# Side-chain replacements in an antibody Fv against RecX

The target is the regulatory protein RecX from Candidatus Glomeribacter gigasporarum.

Target sequence: MSDARFAEHLVAQRAARFGVRKIIAELKQHAVDEAQLAVLSAQLRESELARARAVWQKKYGSAPKTPAERARQMRFLAMRGFEADTLHPLFKNNL

Starting Fv, with heavy (HC) and light (LC) chains each numbered sequentially: VH: EVQLEQSGAELMKPGASVKISCKATGYILKYYITEWIKQRPGHSLEWIGEIDPVKGKGYYNEKVKGKVTFTADASSNTAYMQLSSLTSEDSAVYYCARFEWAIDYWGQGTTLTVSS VL: DIELTQSPATLSVTPGDSVSLSCRASQSVKWFLHWYQQKSHESPRLLIKYVKSLESGIPSRFSGSGSGTDFTLSINSVETEDFGVYFCQQNWEKPSTFGGGTKLDIK

In silico complex, binder last:
């Protein structure tokens, strides 16, 4: 499998469950070149809000009732590799 | 405006106990995690622990096991940290702080001096 | 516990200089790395959360980078209000830990 095809396959296998930071970190362990990482990062960031909402919906399904509960839900998604710049607007306006 | 106002400086003898208060304004304390941090003169910041108001219990750094207790009073919107069996190692500035994504608001600090 | 080692301990600069402050973790903290500024006789202030996300109200001359074990806080064109001590913090594992700090001094 070429490096490009391997990277695309890995993204396809991970994108439904994980955010860009975790996926890119995994790709770097496989020596994917920087030009391809930049392209894949941009593509993943474009869809990241929708993917984060889908992961949130499956895990929780109801909006947090307190800021402490919000912090716990946001930490779960941060642990999945979703970026702060995605999660702040998600929990502010887009649940 | 979010603000955490801590009780004033304390001068204590070894073996005593002290309770530091942290009054929150601009937000409802019981809906947030409250962090407690120690800073000895010339040293870095040391995480003491946090209180999760939903669970009603503290999570403590192992280094302070048995020395520190966190409580909170919803009616006064105030968090507390009690230190017991004071030694000179406890002389420090103690901060309470609010956690959301990271520690976004800090109290002004309470200076504790333990001297013979 | 995860140890954070900051370097240099002190950095003396002239206003207008650009600087980088290092934070190295004893094991991976993923992206759970935050930066704080503490001026003399003040409480710490949050600058950057999760490696690179700038806190509201913090000037854009501050930026963060890194991942895993190696992290950098950069200040482009240091201003006089930037002098103070900078701490990194990880909250990937409990207990949360802070670095030893880097003091940014006027030359």
């Amino acid at each position: 499998m070429s490096d490009a095809r391997f990277a695309e396959h890995l993204v396809a296998q991970r994108a439904a469950r994980f955010g860009v930071r975790k996926i890119i970190a995994e790709l770097k362990q496989h020596a994917v070149d920087e030009a391809q990482l930049a392209v894949l990062s941009a593509q993943l960031r474009e869809s990241e809000l929708a993917r984060a909402r889908a992961v949130w919906q499956k895990k929780y399904g109801s909006a947090p009732k307190t800021p402490a509960e919000r912090a716990r839900q946001m930490r779960f998604l941060a642990m999945r590799g979703f970026e702060a710049d995605t999660l702040h607007p998600l929990f502010k306006n887009n649940l | 405006e979010v603000q955490l106002e801590q009780s004033g400086a304390e001068l204590m003898k070894p073996g005593a106990s002290v309770k530091i208060s942290c009054k929150a304004t601009g937000y409802i304390l019981k809906y947030y995690i409250t962090e407690w941090i120690k800073q000895r003169p010339g040293h870095s910041l040391e995480w003491i622990g946090e209180i999760d108001p939903v669970k009603g219990k503290g999570y403590y750094n192992e280094k302070v096991k048995g020395k520190v207790t966190f409580t909170a009073d919803a009616s006064s919107n105030t968090a507390y940290m009690q230190l017991s069996s004071l030694t000179s190692e406890d002389s420090a500035v103690y901060y309470c702080a609010r956690f959301e994504w990271a520690i976004d608001y800090w109290g002004q600090g309470t200076t504790l001096t333990v001297s013979s | 516990d995860i140890e954070l080692t900051q370097s240099p301990a002190t950095l003396s600069v002239t206003p207008g200089d650009s600087v980088s402050l290092s934070c190295r973790a004893s094991q991976s903290v993923k992206w759970f790395l935050h930066w704080y500024q503490q001026k003399s006789h003040e409480s710490p202030r949050l600058l950057i959360k999760y490696v690179k996300s700038l806190e509201s109200g913090i000037p854009s001359r501050f930026s963060g980078s890194g991942s895993g074990t190696d992290f950098t806080l950069s200040i482009n064109s240091v201003e006089t209000e930037d002098f103070g001590v900078y701490f990194c913090q990880q909250n990937w594992e409990k207990p949360s830990t802070f670095g030893g700090g880097t003091k940014l001094d006027i030359k």

All structures and outcomes here are computed predictions, and real binding may differ.

## Design 1: HC Y31F, HC D52N and LC Y50I

For this variant, we'd expect binding to be far weaker than the starting design's. Originally, HC Tyr31 rests on RecX Thr66 and Pro67, HC Asp52 forms a salt bridge with RecX Arg72, and LC Tyr50 covers RecX Ala78 and Ala84. The variant cannot be placed reliably, so its contacts offer no explanation.

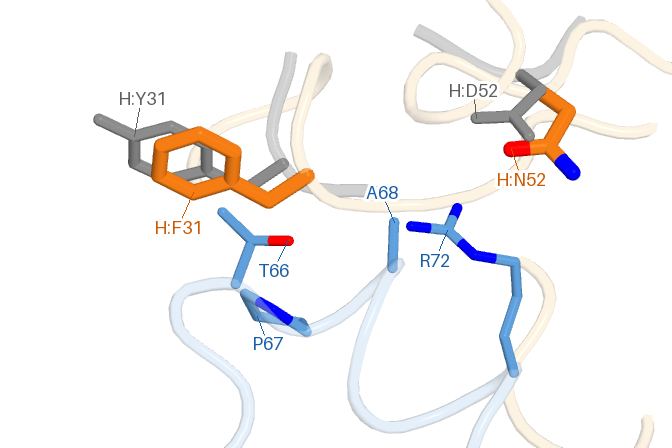
HC Y31F and D52N are overlaid on the earlier pose, with old side chains gray, new ones orange and RecX Thr66, Pro67, Ala68 and Arg72 blue. The close-ups each come from a single predicted structure, whose polar contacts are dashed; the discussion ignores those that don't recur across predictions.

## Design 2: HC Y31K, HC D52I and LC N91D

These replacements are predicted to impair binding. HC Lys31 only grazes RecX Thr66 and Pro67, and uncharged HC Ile52 cannot keep the salt bridge. LC Asp91 loses a backbone hydrogen bond to RecX Arg75 without forming a charge pair. Any of these losses could contribute.

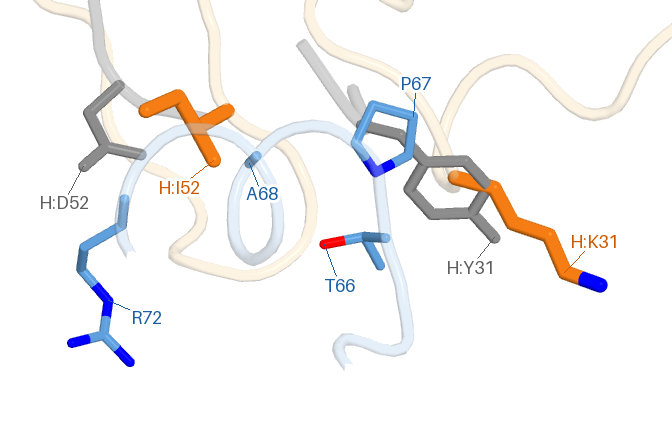
HC Y31K and D52I appear with RecX Thr66, Pro67, Ala68 and Arg72.

## Design 3: LC K49S

With LC K49S in place, the modelled Fv binds about as well as before. The framework lysine lies against RecX His88, while the shorter serine makes no lasting contact, suggesting that this peripheral touch adds little. The starting Fv remains the working design.

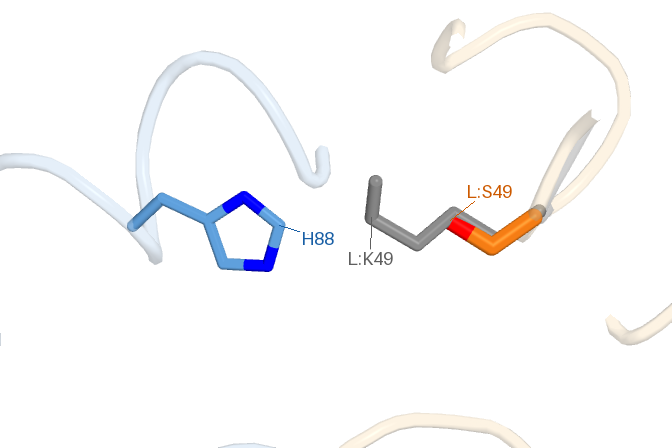
LC K49S appears with RecX His88.

## Design 4: HC I33L, HC F99L and HC E100D

After these replacements, the Fv is expected to lose affinity. HC Asp100 preserves the salt bridge to RecX Arg70, but HC Leu99 gives up phenylalanine's packing on RecX Ala71, and HC Leu33 loses a faint touch on RecX Ala68. The pose shifts, and HC Tyr31 loses its hold. Keeping the charge pair is apparently insufficient.

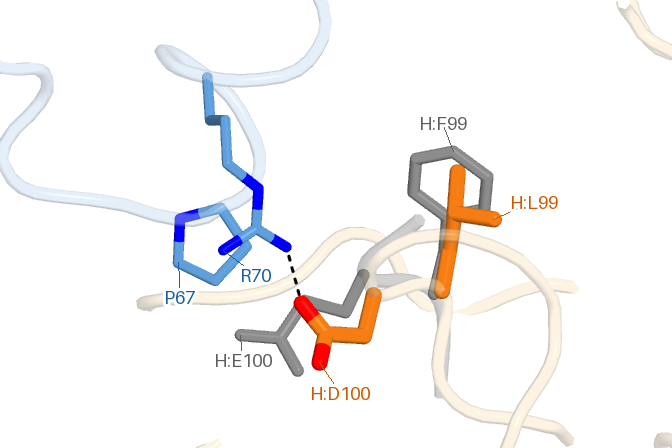
HC E100D and F99L appear with RecX Pro67 and Arg70, the old binder overlaid on the new pose.

## Design 5: LC Y50A

For LC Y50A, we'd expect weaker binding than the working design's. The tyrosine ring covers RecX Ala78 and Ala84, whereas alanine merely brushes Ala84 and His88. HC Trp101 also loses RecX Ala84 and Leu87. Small target side chains probably need a large partner to fill the space above them.

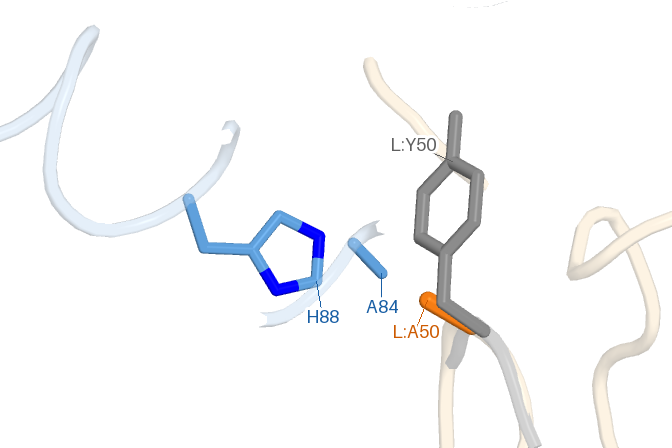
LC Y50A appears with RecX Ala84 and His88, the old binder overlaid on the new pose.

## Design 6: LC F32W

LC F32W probably impairs binding, according to the prediction. The larger ring keeps RecX Arg75 and Ala78 but exchanges Met79 for Met74, while HC Trp101 moves from RecX Ala84 and Leu87 to Arg70 and Phe91. With gains as well as losses, the contacts give no clear reason.

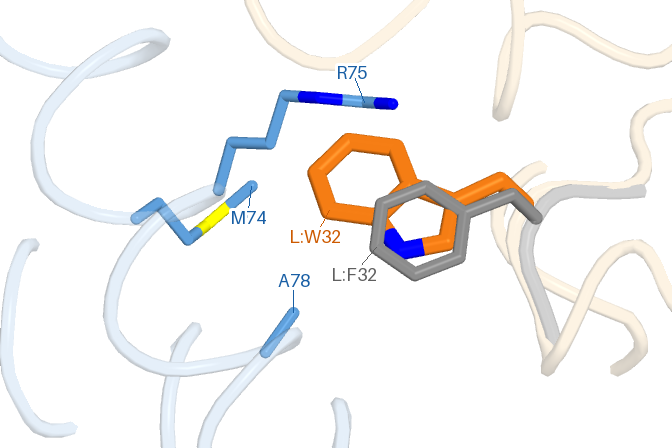
LC F32W appears with RecX Met74, Arg75 and Ala78, the old binder overlaid on the new pose.

## Design 7: HC V54Y and LC S53Y

With both tyrosines in place, the modelled Fv binds better and becomes the working design. LC Tyr53 keeps serine's hydrogen bond to RecX Asp85 and adds packing on His88, using both hydroxyl and ring. HC Tyr54 meets RecX Thr66, where valine met Ala68. The pose shifts, loosening HC Tyr31 but giving HC Glu100 a backbone hydrogen bond to RecX Arg70. Either replacement, or both, may be responsible.

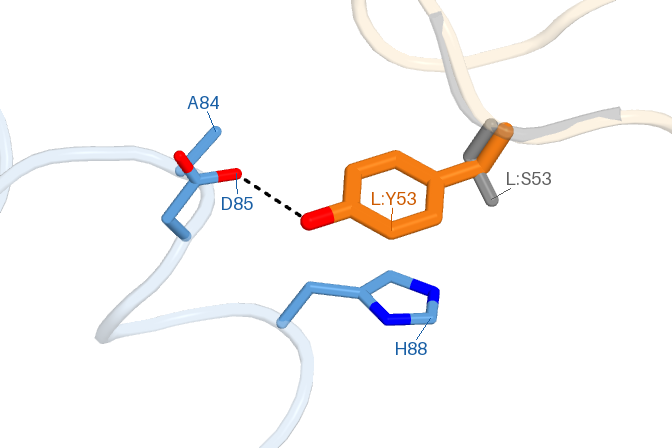
LC S53Y appears with RecX Ala84, Asp85 and His88, the old binder overlaid on the new pose.

## Design 8: HC Y31I, HC Y54L and HC W101D

After these replacements, predicted affinity falls below the working design's. HC Trp101 spans RecX Arg70, Met74, His88, Phe91 and Lys92, and aspartate trades that broad coverage for a salt bridge to Arg70. HC Ile31 settles on RecX Thr66 as HC Leu54 draws away. Losing the indole is a plausible cause, though it is not isolated here.

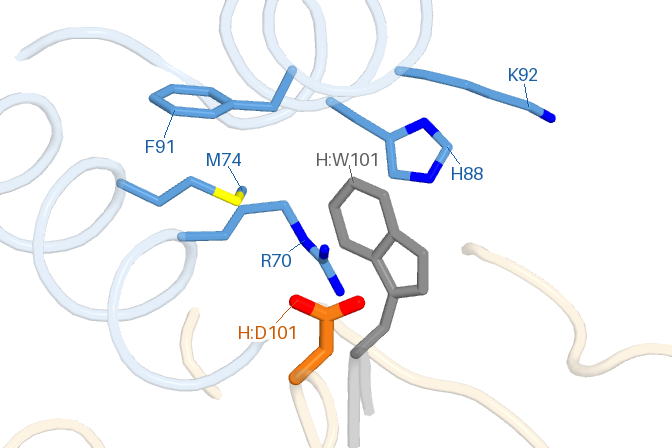
HC W101D appears with RecX Arg70, Met74, His88, Phe91 and Lys92.

## Design 9: HC D52K, HC E100S and LC W92L

For this variant, we'd expect far weaker binding than the working design's. No dependable pose emerges, so the cause is uncertain. The replacements reverse the charge at HC 52, remove the acid paired with RecX Arg70, and shrink the LC side chain covering RecX Arg75, Ala78 and Met79.

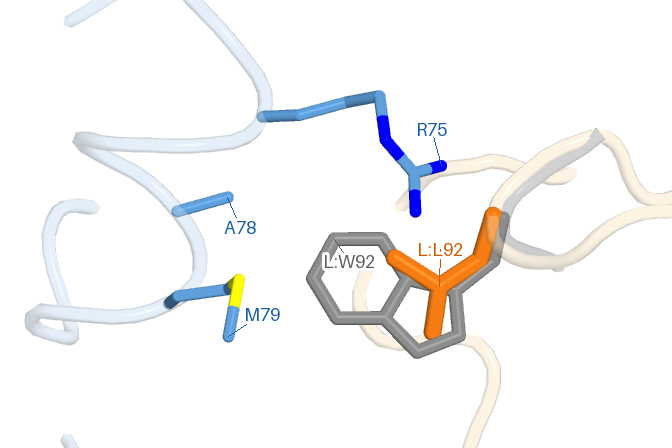
LC W92L is overlaid on the earlier pose beside RecX Arg75, Ala78 and Met79.

## Design 10: LC W92M

LC W92M is predicted to impair binding severely. Methionine retains RecX Met79 but loses Ala78, along with both the packing and the backbone hydrogen bond at Arg75. LC Lys30 picks up RecX Ala78 and Met79 without making good the loss. A flexible hydrophobic chain seems a poor substitute for a broad, flat ring.

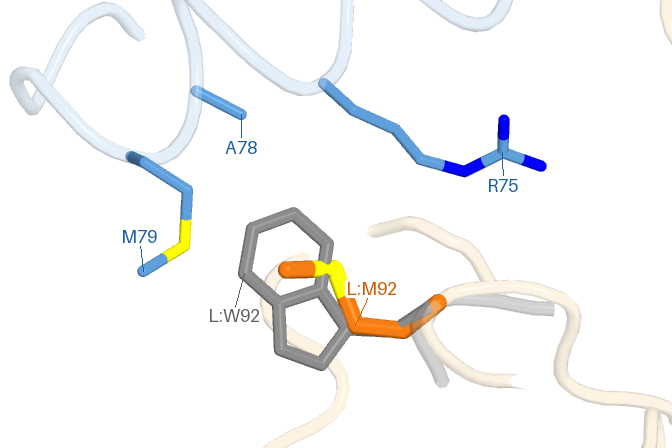
LC W92M appears with RecX Arg75, Ala78 and Met79.

## Design 11: LC Y53S

With serine restored at LC 53, the modelled Fv binds worse. The hydrogen bond to RecX Asp85 survives, but packing on His88 disappears, and HC Trp101 loses RecX Phe91 and Lys92. Since HC Tyr54 is still present, this reversal shows that LC Tyr53 contributes in its own right, probably through its ring.

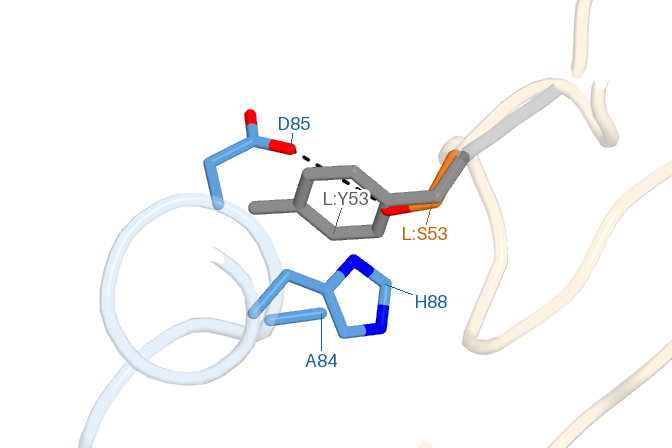
LC Y53S appears with RecX Ala84, Asp85 and His88, the old binder overlaid on the new pose.

## Design 12: LC W92D

After LC W92D, the Fv is expected to show a large loss in affinity. Aspartate hardly reaches RecX Arg75 and leaves Ala78 and Met79 altogether. New heavy-chain contacts with RecX Arg72 do not compensate. As with methionine, the missing aromatic surface is the likely explanation.

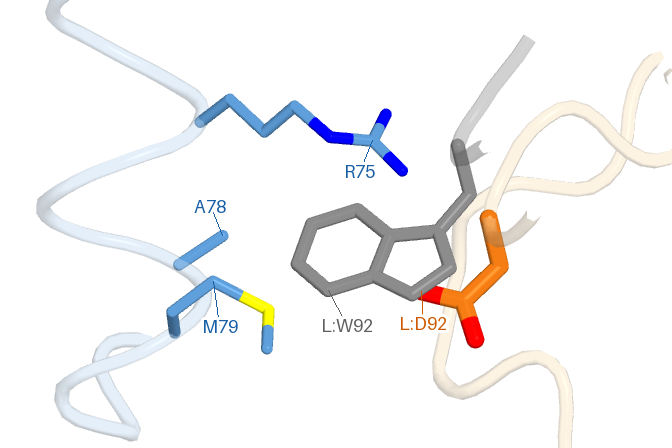
LC W92D appears with RecX Arg75, Ala78 and Met79.

## Design 13: LC S96W

For LC S96W, we'd expect stronger binding, and it joins the working design. Serine makes no stable contact, whereas tryptophan reaches RecX Arg75. An indole can lie along arginine's aliphatic stem or its flat, charged tip. This packing apparently outweighs the loss of LC Trp92's backbone hydrogen bond to the same arginine.

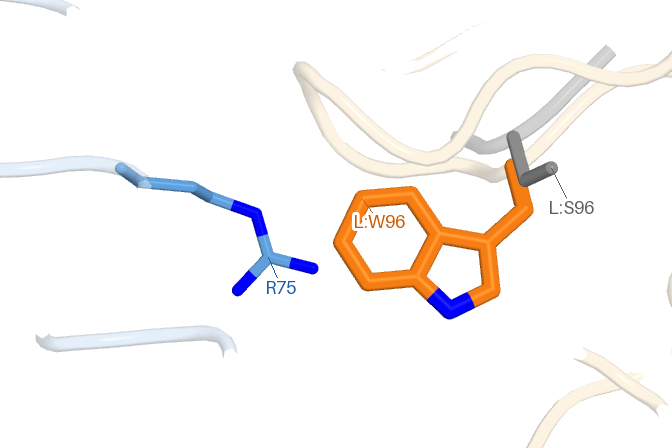
LC S96W appears with RecX Arg75.

## Design 14: HC Y32R, LC K30I and LC W31F

These replacements are predicted to improve binding, and all enter the working design. LC Ile30 packs against RecX Arg21 and Ala78, where lysine only skimmed Ala78; removing a positive charge near arginine may also help. LC Phe31 keeps RecX Ala78, Glu83, Ala84 and Leu87, but loses Met74 and a hydrogen bond to the Phe82 backbone. HC Arg32 rests on RecX Pro67 as tyrosine did. The individual contributions remain unresolved.

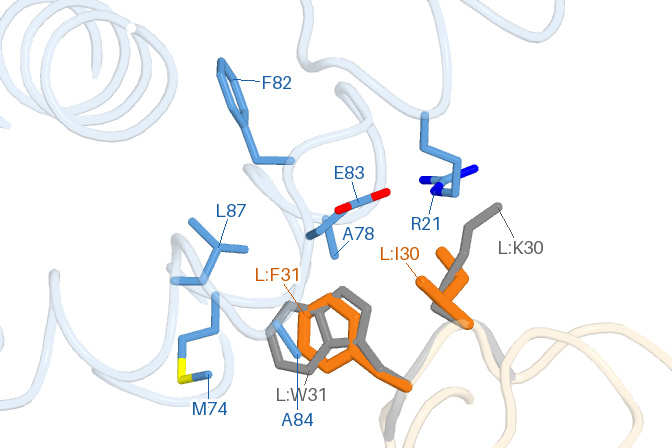
LC W31F and K30I appear with RecX Arg21, Met74, Ala78, Phe82, Glu83, Ala84 and Leu87.

## Design 15: LC F31L and LC Y53G

With this pair in place, the modelled Fv binds far worse and adopts a different pose. LC Leu31 meets RecX Met79 instead of the patch around Ala84, while LC Gly53 contacts neither RecX Asp85 nor His88. Removing both rings may leave this side of the interface poorly anchored.

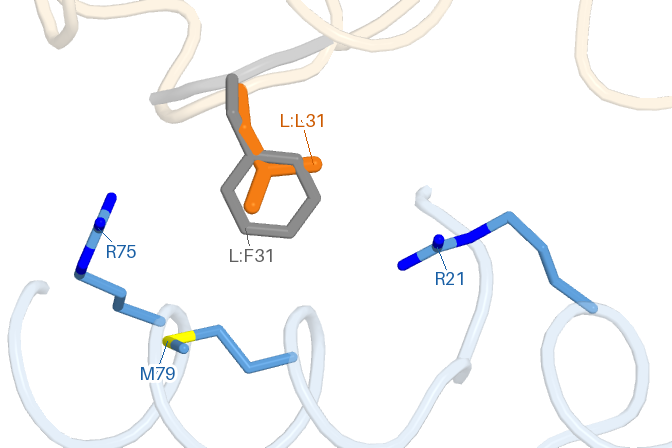
LC F31L appears with RecX Arg21, Arg75 and Met79, the old binder overlaid on the new pose.

## Design 16: LC F32E and LC Y53H

After these replacements, predicted affinity drops sharply. LC Phe32 had covered RecX Met74, Arg75 and Ala78, and LC Tyr53 had linked RecX Asp85 and His88. Burying glutamate against a largely nonpolar patch could be costly, but without a credible pose neither replacement can be singled out.

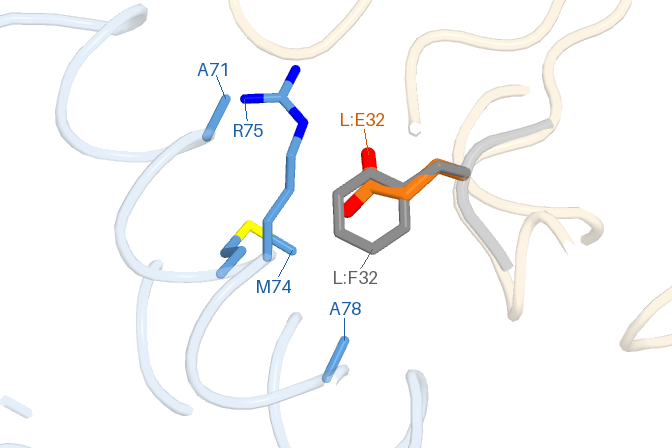
LC F32E is overlaid on the earlier pose beside RecX Ala71, Met74, Arg75 and Ala78.

## Design 17: HC W101F

For HC W101F, we'd expect far weaker binding than the working design's. Phenylalanine keeps RecX Arg70, Met74, Phe91 and Lys92 but misses His88. LC Ile30 also loses RecX Ala78, and LC Trp96 loses RecX Arg75. These changes only partly explain so large an effect; the bigger indole may help seat both chains.

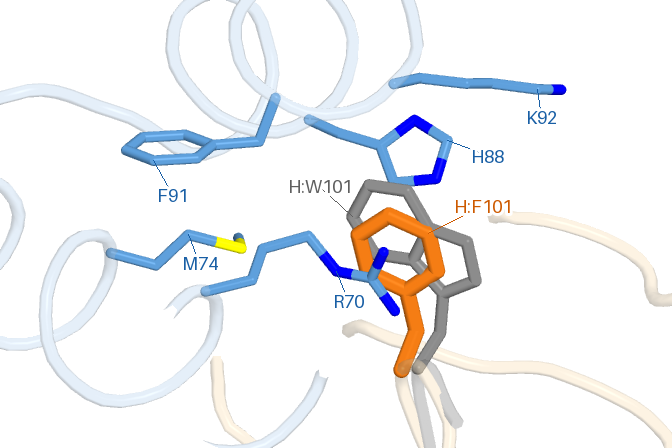
HC W101F appears with RecX Arg70, Met74, His88, Phe91 and Lys92.

## What the predictions favor against RecX

Design 14 is the best overall, with far stronger predicted binding than the start. It carries HC Y32R and V54Y, and LC K30I, W31F, S53Y and S96W.

Final sequence: VH: EVQLEQSGAELMKPGASVKISCKATGYILKYRITEWIKQRPGHSLEWIGEIDPYKGKGYYNEKVKGKVTFTADASSNTAYMQLSSLTSEDSAVYYCARFEWAIDYWGQGTTLTVSS VL: DIELTQSPATLSVTPGDSVSLSCRASQSVIFFLHWYQQKSHESPRLLIKYVKYLESGIPSRFSGSGSGTDFTLSINSVETEDFGVYFCQQNWEKPWTFGGGTKLDIK

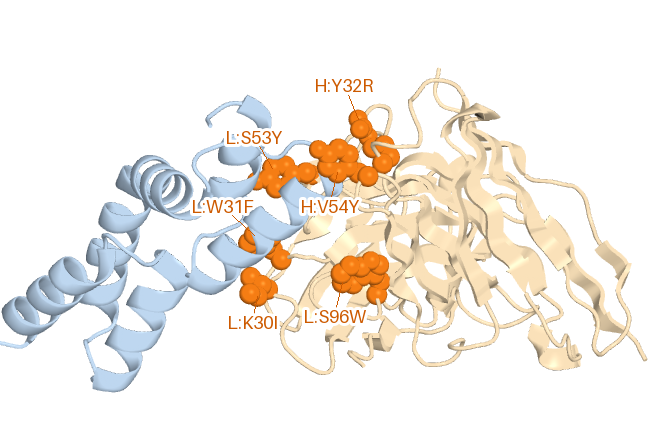
The whole final complex shows RecX in pale blue, the Fv in pale orange and side chains differing from the start as orange spheres.

The predictions favor broad aromatic coverage of the RecX helices. The clearest preferences are tryptophan at HC 101, between RecX Met74, His88 and Phe91, and at LC 92, across RecX Arg75, Ala78 and Met79. LC Trp96 adds packing on Arg75, and LC Tyr53 serves both RecX Asp85 and His88. LC 32 prefers phenylalanine to tryptophan, and LC 50 prefers tyrosine to alanine.

LC Ile30 and Phe31 around RecX Ala78, and the HC Glu100 salt bridge to RecX Arg70, also fit the final model, although none is tested alone. The predictions argue against shrinking the central rings, or exchanging them for acids simply because a target arginine lies nearby.